# Reading a minibinder's interface with MraZ

The starting design is a 65-residue minibinder whose two helices lie against the transcriptional regulator MraZ from an Acidobacteriota bacterium.

Target sequence: MLFGSFPVTIDEKFRLKIPAKFRRELPEAVYVTSDDGSCAHIYPMPVWERFAQKFLEPPRMDPAKQKYQEITSYYGLVTEMDPQGRVLIPHPLREDAELAGEVMVFGRQDHLVVWNNERIRKRLKESPLTNEDRERLAQLGF

Starting binder: DSDSKEDEISEFLQRIQREFWRELWEFVERAERSGNEQSEEEALAAMRQFFRQILRLQRELLRAL

Predicted complex (target, then binder):
């Protein structure tokens, strides 16, 4: 299980060095993609294969599924970590998610999420838990 | 330089991936229309094989840099 967050600096080569704690729990092969270009997702290939199976299952003609498949393919790259634990971030994703310089790598249970550092700080500041969120969390036992 | 060539390789691989998904999607849509339930298992196998092949191709292309 992947939890926590670690700051990382992306160099001029635009490769992301996976934090050592996360690297120990990842296979070499990963799928790097995004849901909307706001941040990167890095999936272990077995996790991505199970997820991608859903695109092949009925109903196949669902417009939301088709759109989601197009987005995750546009940003996506099947790749692997190099011997130094670095992962290549494809150009469209680097550009749209502004993945250069300082970034934050988050564990999200079965995959990683990578945010531009300034962008994630702004997101957290602008989207605090609402009272509705707090009530729902209490219902769930938080 | 090497940065530009890595981006070219990455872009090339992404184009191959997009074309593969388009073809796979068309295959499963035709199969759904015809009621071929084994097509899902075939499509899944093809997807897994493609991912292995794209990783092999990537290794070869990057090694040449």
């Amino acid at each position: 299980m992947l939890f926590g967050s670690f700051p990382v600096t992306i160099d001029e080569k635009f490769r992301l060095k996976i934090p050592a704690k996360f690297r120990r729990e990842l296979p070499e092969a990963v799928y790097v993609t995004s849901d909307d270009g706001s941040c990167a997702h890095i999936y272990p290939m077995p996790v991505w294969e199970r997820f991608a199976q859903k695109f092949l299952e009925p109903p196949r003609m669902d417009p939301a599924k088709q759109k989601y498949q197009e987005i995750t393919s546009y940003y996506g790259l099947v790749t692997e970590m190099d011997p130094q634990g670095r992962v290549l971030i494809p150009h469209p994703l680097r550009e749209d998610a502004e993945l250069a310089g300082e970034v934050m790598v988050f564990g999200r249970q079965d995959h990683l999420v990578v945010w531009n550092n300034e962008r994630i700080r702004k997101r957290l500041k602008e989207s605090p838990l609402t009272n509705e969120d707090r009530e729902r969390l209490a219902q769930l036992g938080f | 330089d090497s940065d530009s060539k890595e981006d070219e390789i990455s872009e090339f691989l992404q184009r191959i991936q997009r074309e593969f998904w388009r073809e796979l999607w068309e295959f499963v849509e035709r199969a759904e229309r015809s009621g071929n339930e084994q097509s899902e298992e075939e499509a899944l196998a093809a997807m897994r094989q493609f991912f292995r092949q794209i990783l092999r191709l990537q290794r070869e292309l990057l090694r040449a840099l």

The first helix runs from target Lys13 and Arg15, past Leu77 and Phe55, to the Arg60 loop. The second returns along target Leu56, Trp48 and Val78 to Glu80. All structures and outcomes here are computed, not measured. Each round makes substitutions in the parent, the best binder so far.

## Round 1: Glu6 to Asp, Glu32 to Leu, Glu40 to Asp

Q: Glu6 and Glu32 form salt bridges with target Arg15 and Arg60, while Glu40 sits near the like-charged target Glu57. What follows from changing all three?

A: The calculation strongly disfavors it, and the variant cannot be placed reliably. Leucine cannot form a salt bridge, a possible cause that this combination does not isolate.

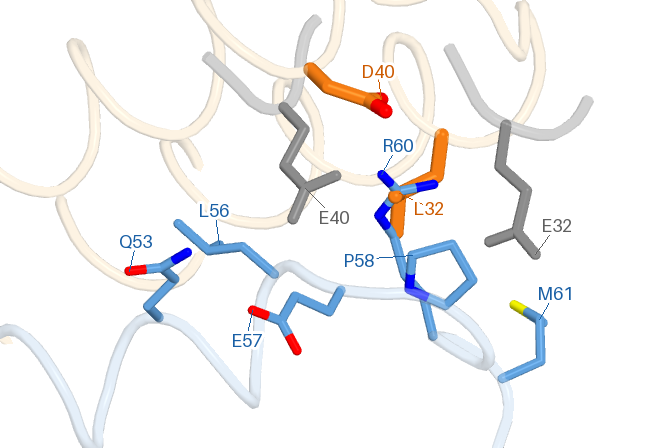
Glu32 to Leu and Glu40 to Asp, overlaid on the parent's pose near target Glu57 and Arg60, with old side chains gray, new ones orange and target residues blue. These views use one predicted model apiece and draw its polar contacts as dashes; the discussion ignores those that don't recur across predictions.

## Round 2: Leu13 to Gln, Ser39 to Val, Leu55 to Ala

Q: Leu13 rests on target Leu77, Ser39 grazes target Arg60, and Leu55 lies against target Val78 and Thr79. How does this set fare?

A: It is heavily disfavored, with no trustworthy binding position. Replacing both leucines may strip too much nonpolar surface from the interface.

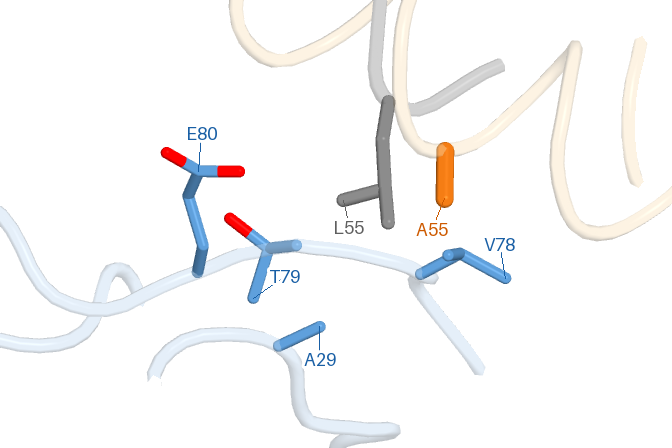
Leu55 to Ala, overlaid on the parent's pose beside target Val78, Thr79 and Glu80.

## Round 3: Arg59 to Leu

Q: Arg59 lies against target Glu80 and pairs with its charge. What does leucine do here?

A: This substitution is disfavored. Leucine still touches the glutamate, but the salt bridge goes, as do binder hydrogen bonds to target Val78's backbone. The charge pair probably steadies this end.

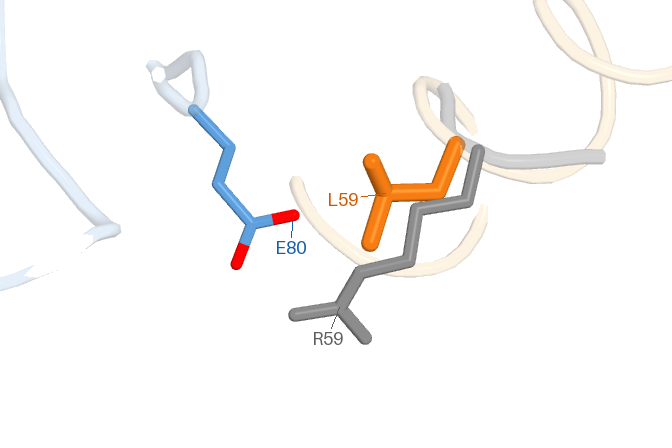
Arg59 to Leu beside target Glu80.

## Round 4: Asp7 to Tyr, Glu32 to Met, Phe51 to Trp

Q: Asp7 and Glu32 pair with target Arg94 and Arg60, and Phe51 nestles among target Met45, Trp48, Glu49 and Val78. How do larger, uncharged residues compare?

A: The calculation disfavors them sharply, and the complex is uncertain. Removing those salt bridges or crowding the pocket could each be responsible.

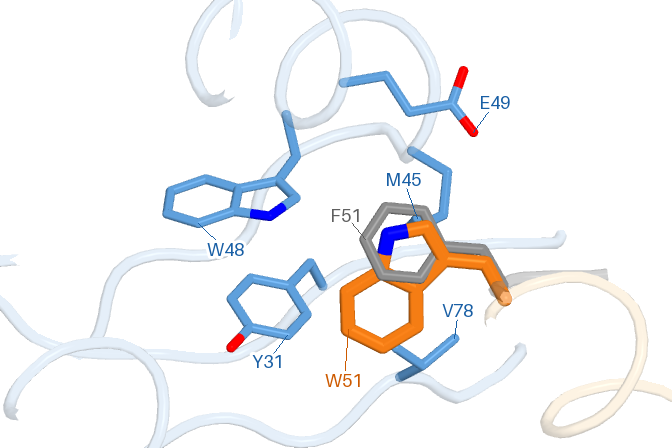
Phe51 to Trp among target Met45, Trp48, Glu49 and Val78.

## Round 5: Val28 to Ser

Q: Val28 leans on target Arg60. Does a small polar residue make a difference?

A: The calculation is indifferent, so the parent stays. Serine keeps the contact. Binder Glu32 loses its salt bridge while new hydrogen bonds reach the same loop, perhaps compensating.

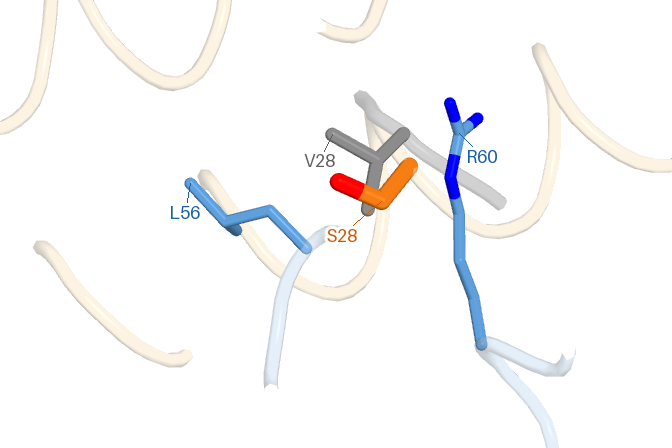
Val28 to Ser near target Leu56 and Arg60.

## Round 6: Glu6 to Asp, Ser39 to Pro

Q: Glu6 pairs with target Arg15, and Ser39 only brushes target Arg60. What comes of a shorter acid and a proline?

A: The pair is neither favored nor disfavored. Asp6 keeps the bridge and touches target Leu88, while Pro39 meets target Arg60. Asp6 alone therefore seems unlikely to explain round 1.

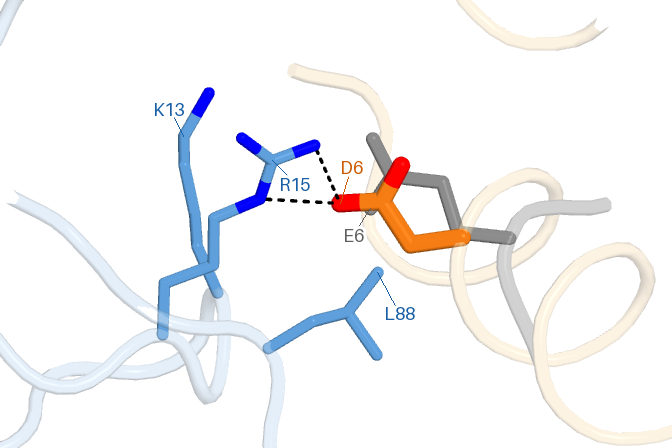
Glu6 to Asp near target Lys13, Arg15 and Leu88.

## Round 7: Leu44 to Lys

Q: Leu44 sits against target Gln53 and Leu56. What happens when it becomes charged?

A: Lysine is favored by the calculation and enters the parent. It retains both contacts and adds a salt bridge to target Glu57. Its carbon chain likely stands in for leucine while its tip reaches the acid.

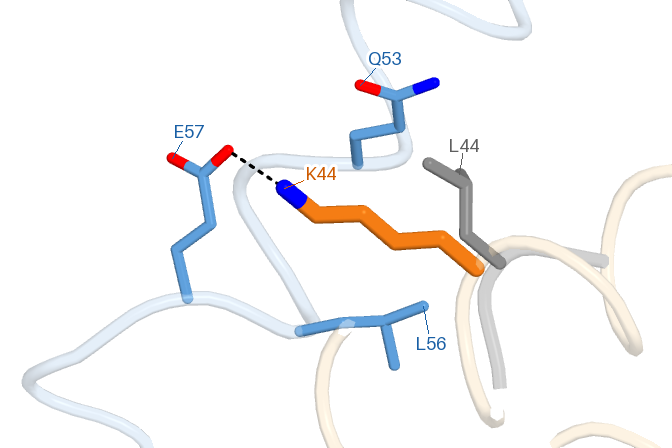
Leu44 to Lys beside target Gln53, Leu56 and Glu57.

## Round 8: Gln14 to Met, Lys44 to His, Gln58 to Ile

Q: Gln14 hydrogen-bonds to the target backbone from Tyr74 to Gly76, Lys44 pairs with target Glu57, and Gln58 bonds to target Val78 and Thr79. What does this exchange bring?

A: It is strongly disfavored. Met14 packs against target Tyr75 and Pro92, but all three positions lose their polar links, which packing apparently cannot replace.

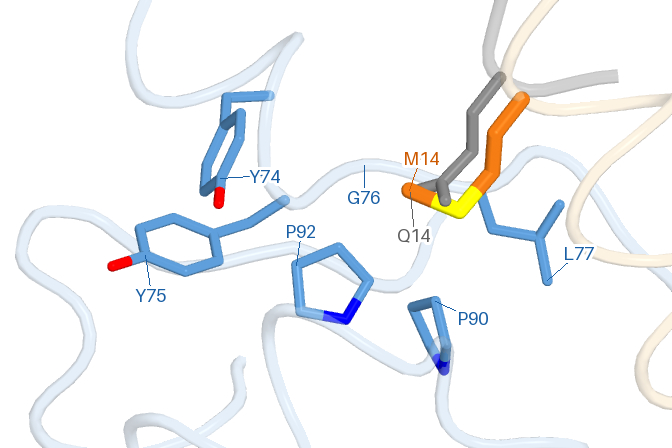
Gln14 to Met near target Tyr75, Leu77, Pro90 and Pro92.

## Round 9: Ser10 to Ala, Gln58 to Arg

Q: Ser10 touches target Leu77, and Gln58 hydrogen-bonds to target Thr79 and the Val78 backbone. Where does this pair land?

A: The calculation favors it, and both substitutions carry forward. Ala10 keeps its contact. Arg58 gives up the backbone bond, keeps the one to target Thr79 and pairs with target Glu80. That salt bridge plausibly helps, though neither change is tested alone.

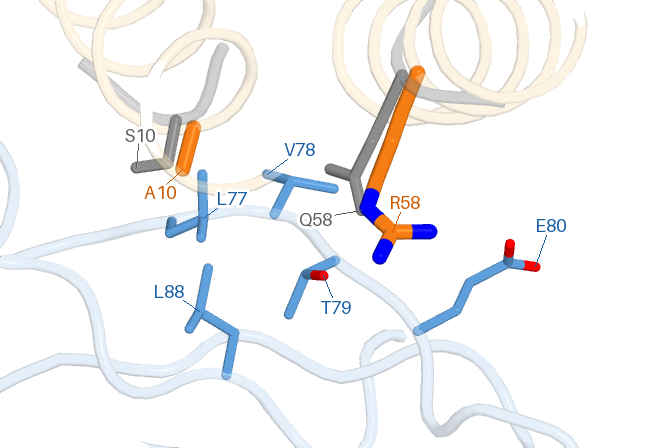
Gln58 to Arg and Ser10 to Ala along target Leu77 to Glu80.

## Round 10: Phe51 to Ile, Ile54 to Phe

Q: Phe51 contacts target Met45, Trp48, Glu49 and Val78, and Ile54 also touches that valine. Can the ring trade places?

A: The swap is disfavored. Phe54 reaches target Leu77 as well, but Ile51 loses target Trp48 and Val78, suggesting an underfilled pocket.

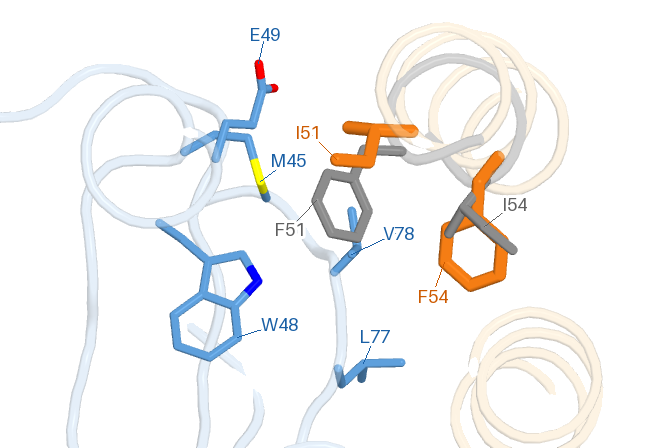
Phe51 to Ile and Ile54 to Phe near target Met45, Trp48 and Val78.

## Round 11: Trp21 to Pro, Glu32 to Asp, Lys44 to Arg

Q: Trp21 lies on target Phe55 and Gln69, while Glu32 and Lys44 pair with target Arg60 and Glu57. What is the verdict?

A: The set is disfavored by a wide margin. Asp32 keeps its bridge, Arg44 loses its own, and Pro21 hardly reaches the target. A mid-helix proline may also distort the binder.

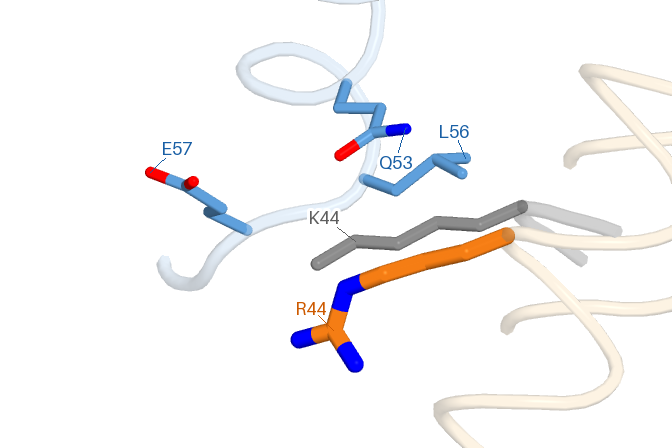
Lys44 to Arg near target Gln53, Leu56 and Glu57.

## Round 12: Ala10 to Met

Q: Ala10 touches only target Leu77. What does a longer side chain do?

A: The calculation shows no real preference. Methionine extends to target Leu88 through His91, so added contact need not improve predicted binding.

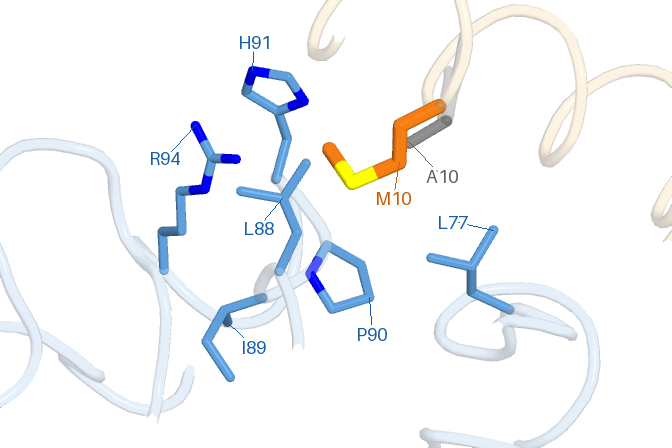
Ala10 to Met among target Leu77 and Leu88 through His91.

## Round 13: Trp21 to Phe, Glu40 to Phe

Q: Trp21 contacts target Phe55 and Gln69, and Glu40 sits by target Glu57 while pairing with target Arg60. How do two phenylalanines fare?

A: They come out level with the parent. Phe21 makes only glancing contact, and Phe40 rests on target Arg60. Relief of charge repulsion may offset the losses.

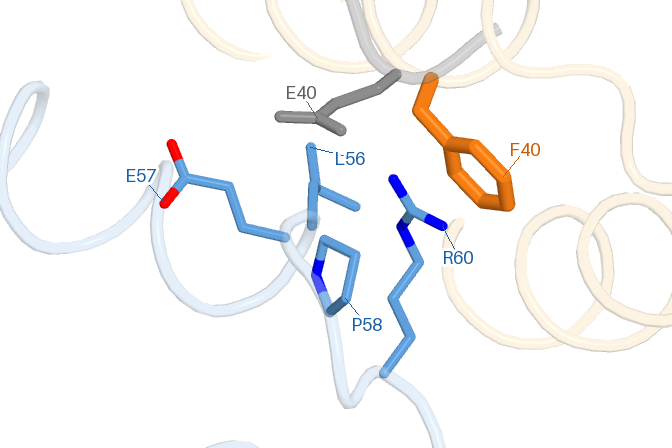
Glu40 to Phe near target Glu57 and Arg60.

## Round 14: Asp3 to Gln

Q: Asp3 now forms salt bridges with target Lys13 and Arg15. Does its charge matter?

A: Neither residue is favored, although glutamine makes no lasting target contact. Bridges at an exposed helix tip may contribute little.

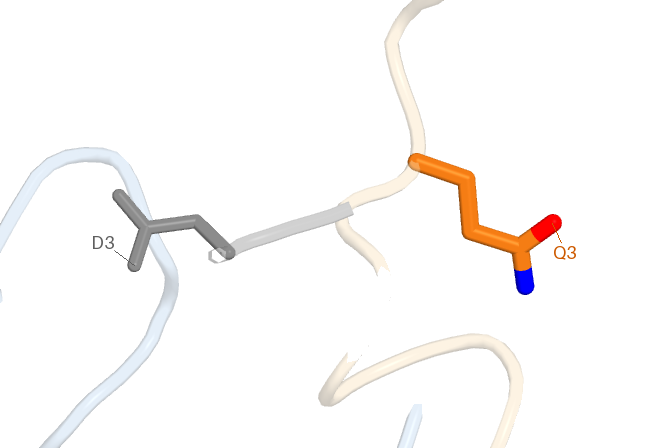
Asp3 to Gln, with the parent overlaid on the new pose and no target residue near enough to draw.

## Round 15: Glu29 to Arg, Arg48 to Leu, Ile54 to Met

Q: Glu29 touches target Met61, Arg48 now only skims target Glu49 and Gln53, and Ile54 meets target Val78. What results?

A: The trio is favored and becomes the parent. Arg29 and Met54 keep the same partners, Leu48 settles against target Glu49, and binder Gln17 gains a hydrogen bond to target Tyr31. These shifts do not single out a cause.

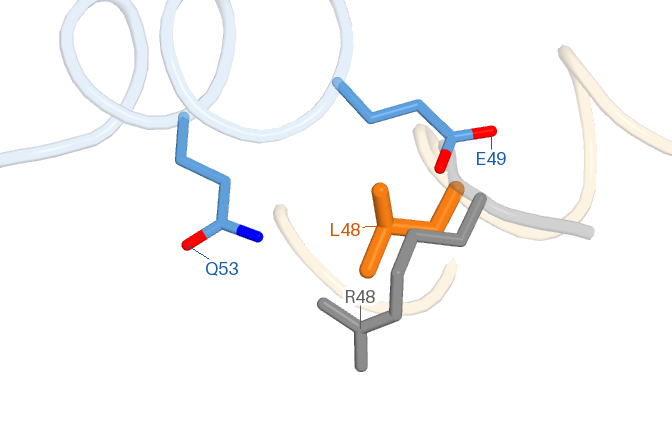
Arg48 to Leu beside target Glu49 and Gln53.

## Round 16: Glu40 to Phe

Q: Glu40 still lies against the like-charged target Glu57. What does phenylalanine do on its own?

A: The outcome is essentially unchanged. The ring meets target Arg60, while binder Ser39 loses its hydrogen bond there. Any repulsion seems mild or offset.

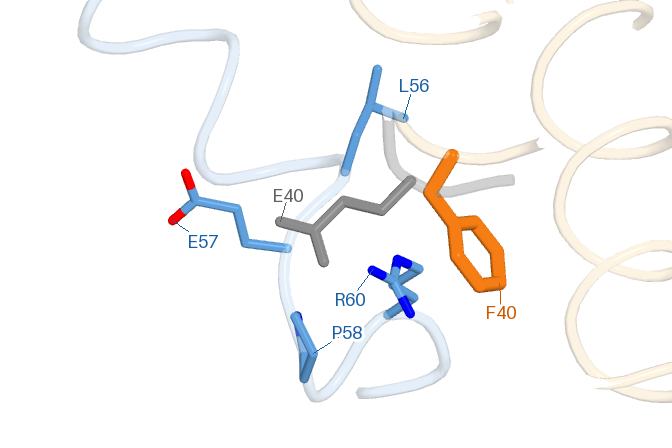
Glu40 to Phe near target Leu56, Glu57 and Arg60.

## Round 17: Asp3 to Ala

Q: Asp3 pairs with target Lys13 and Arg15. How does a methyl group compare?

A: The calculation rates them alike. Alanine touches target Lys13 without either bridge, again suggesting that this charge is dispensable.

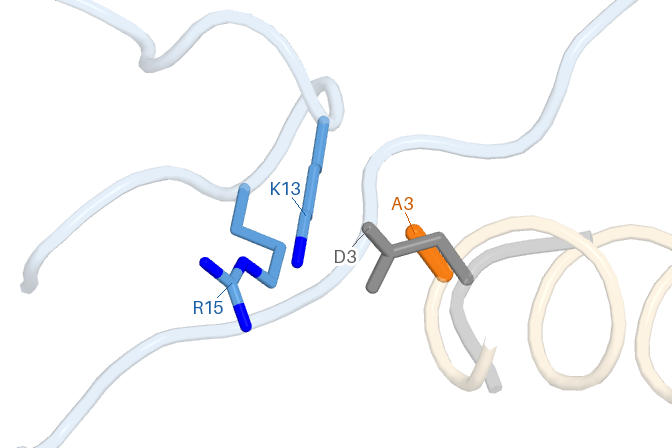
Asp3 to Ala near target Lys13 and Arg15.

## Round 18: Glu8 to Ala, Phe12 to Tyr, Trp21 to Phe

Q: Glu8 and Phe12 have no stable target partners, whereas Trp21 contacts target Phe55 and Gln69. What changes?

A: No clear preference emerges. Ala8 and Tyr12 remain outside the interface, and Phe21 keeps only target Gln69. A smaller ring appears sufficient.

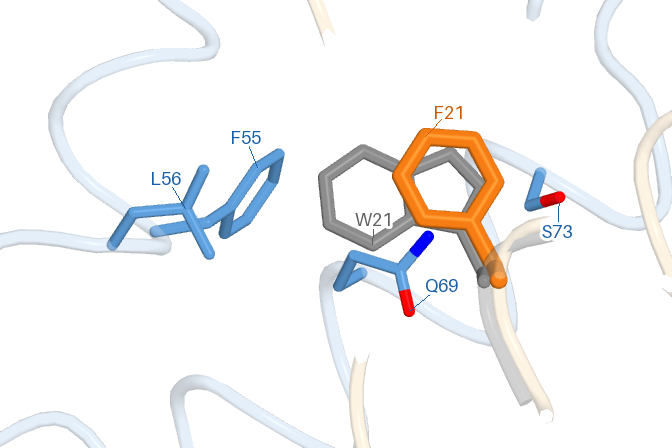
Trp21 to Phe near target Phe55 and Gln69.

## Round 19: Asp3 to Ala, Gln17 to Ser, Glu32 to Asp

Q: Asp3 pairs with target Lys13 and Arg15, Gln17 hydrogen-bonds to target Tyr31 and Gly76, and Glu32 pairs with target Arg60. What does shortening all three do?

A: The calculation calls it a draw. Ala3 loses its bridges, but Ser17 bonds to target Ser73 and Asp32 keeps its partner, which may explain the tolerance.

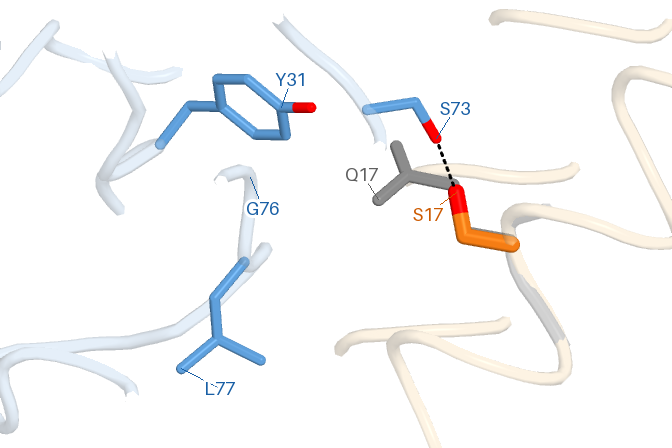
Gln17 to Ser near target Tyr31, Ser73 and Gly76.

## What MraZ asks of a binder

The best design comes from round 15 and carries Ala10, Arg29, Lys44, Leu48, Met54 and Arg58. The calculation strongly favors it over the start and models its interface confidently.

Final binder: DSDSKEDEIAEFLQRIQREFWRELWEFVRRAERSGNEQSEEEAKAAMLQFFRQMLRLRRELLRAL

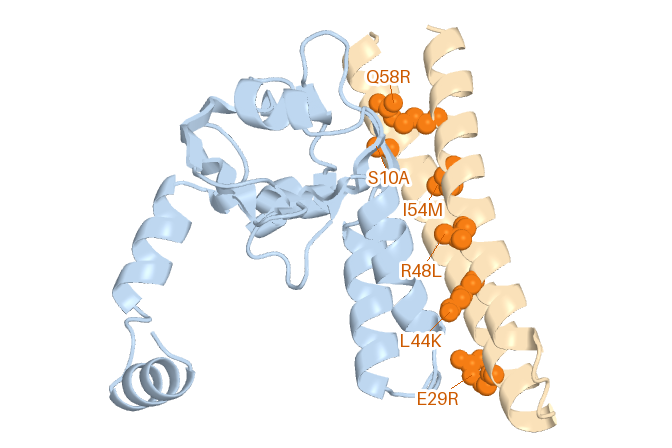
The final complex, with the target pale blue, the binder pale orange and substituted side chains as orange spheres.

The predictions favor positive charges facing the target's acids: Lys44 at target Glu57, and Arg58 and Arg59 at target Glu80. Single substitutions support positions 44 and 59 most directly.

Combined changes suggest keeping binder Phe51 against target Trp48 and Val78, leucines at 13 and 55, an aromatic ring at 21, and Gln14 bonded to the target backbone. An acid at 32 facing target Arg60 also seems prudent. Binder positions 3, 10, 28 and 40 tolerate the alternatives tried alone.

The predictions argue against a mid-helix proline, thinning the nonpolar center, and trading the polar anchors at 14, 44, 58 and 59 for packing alone.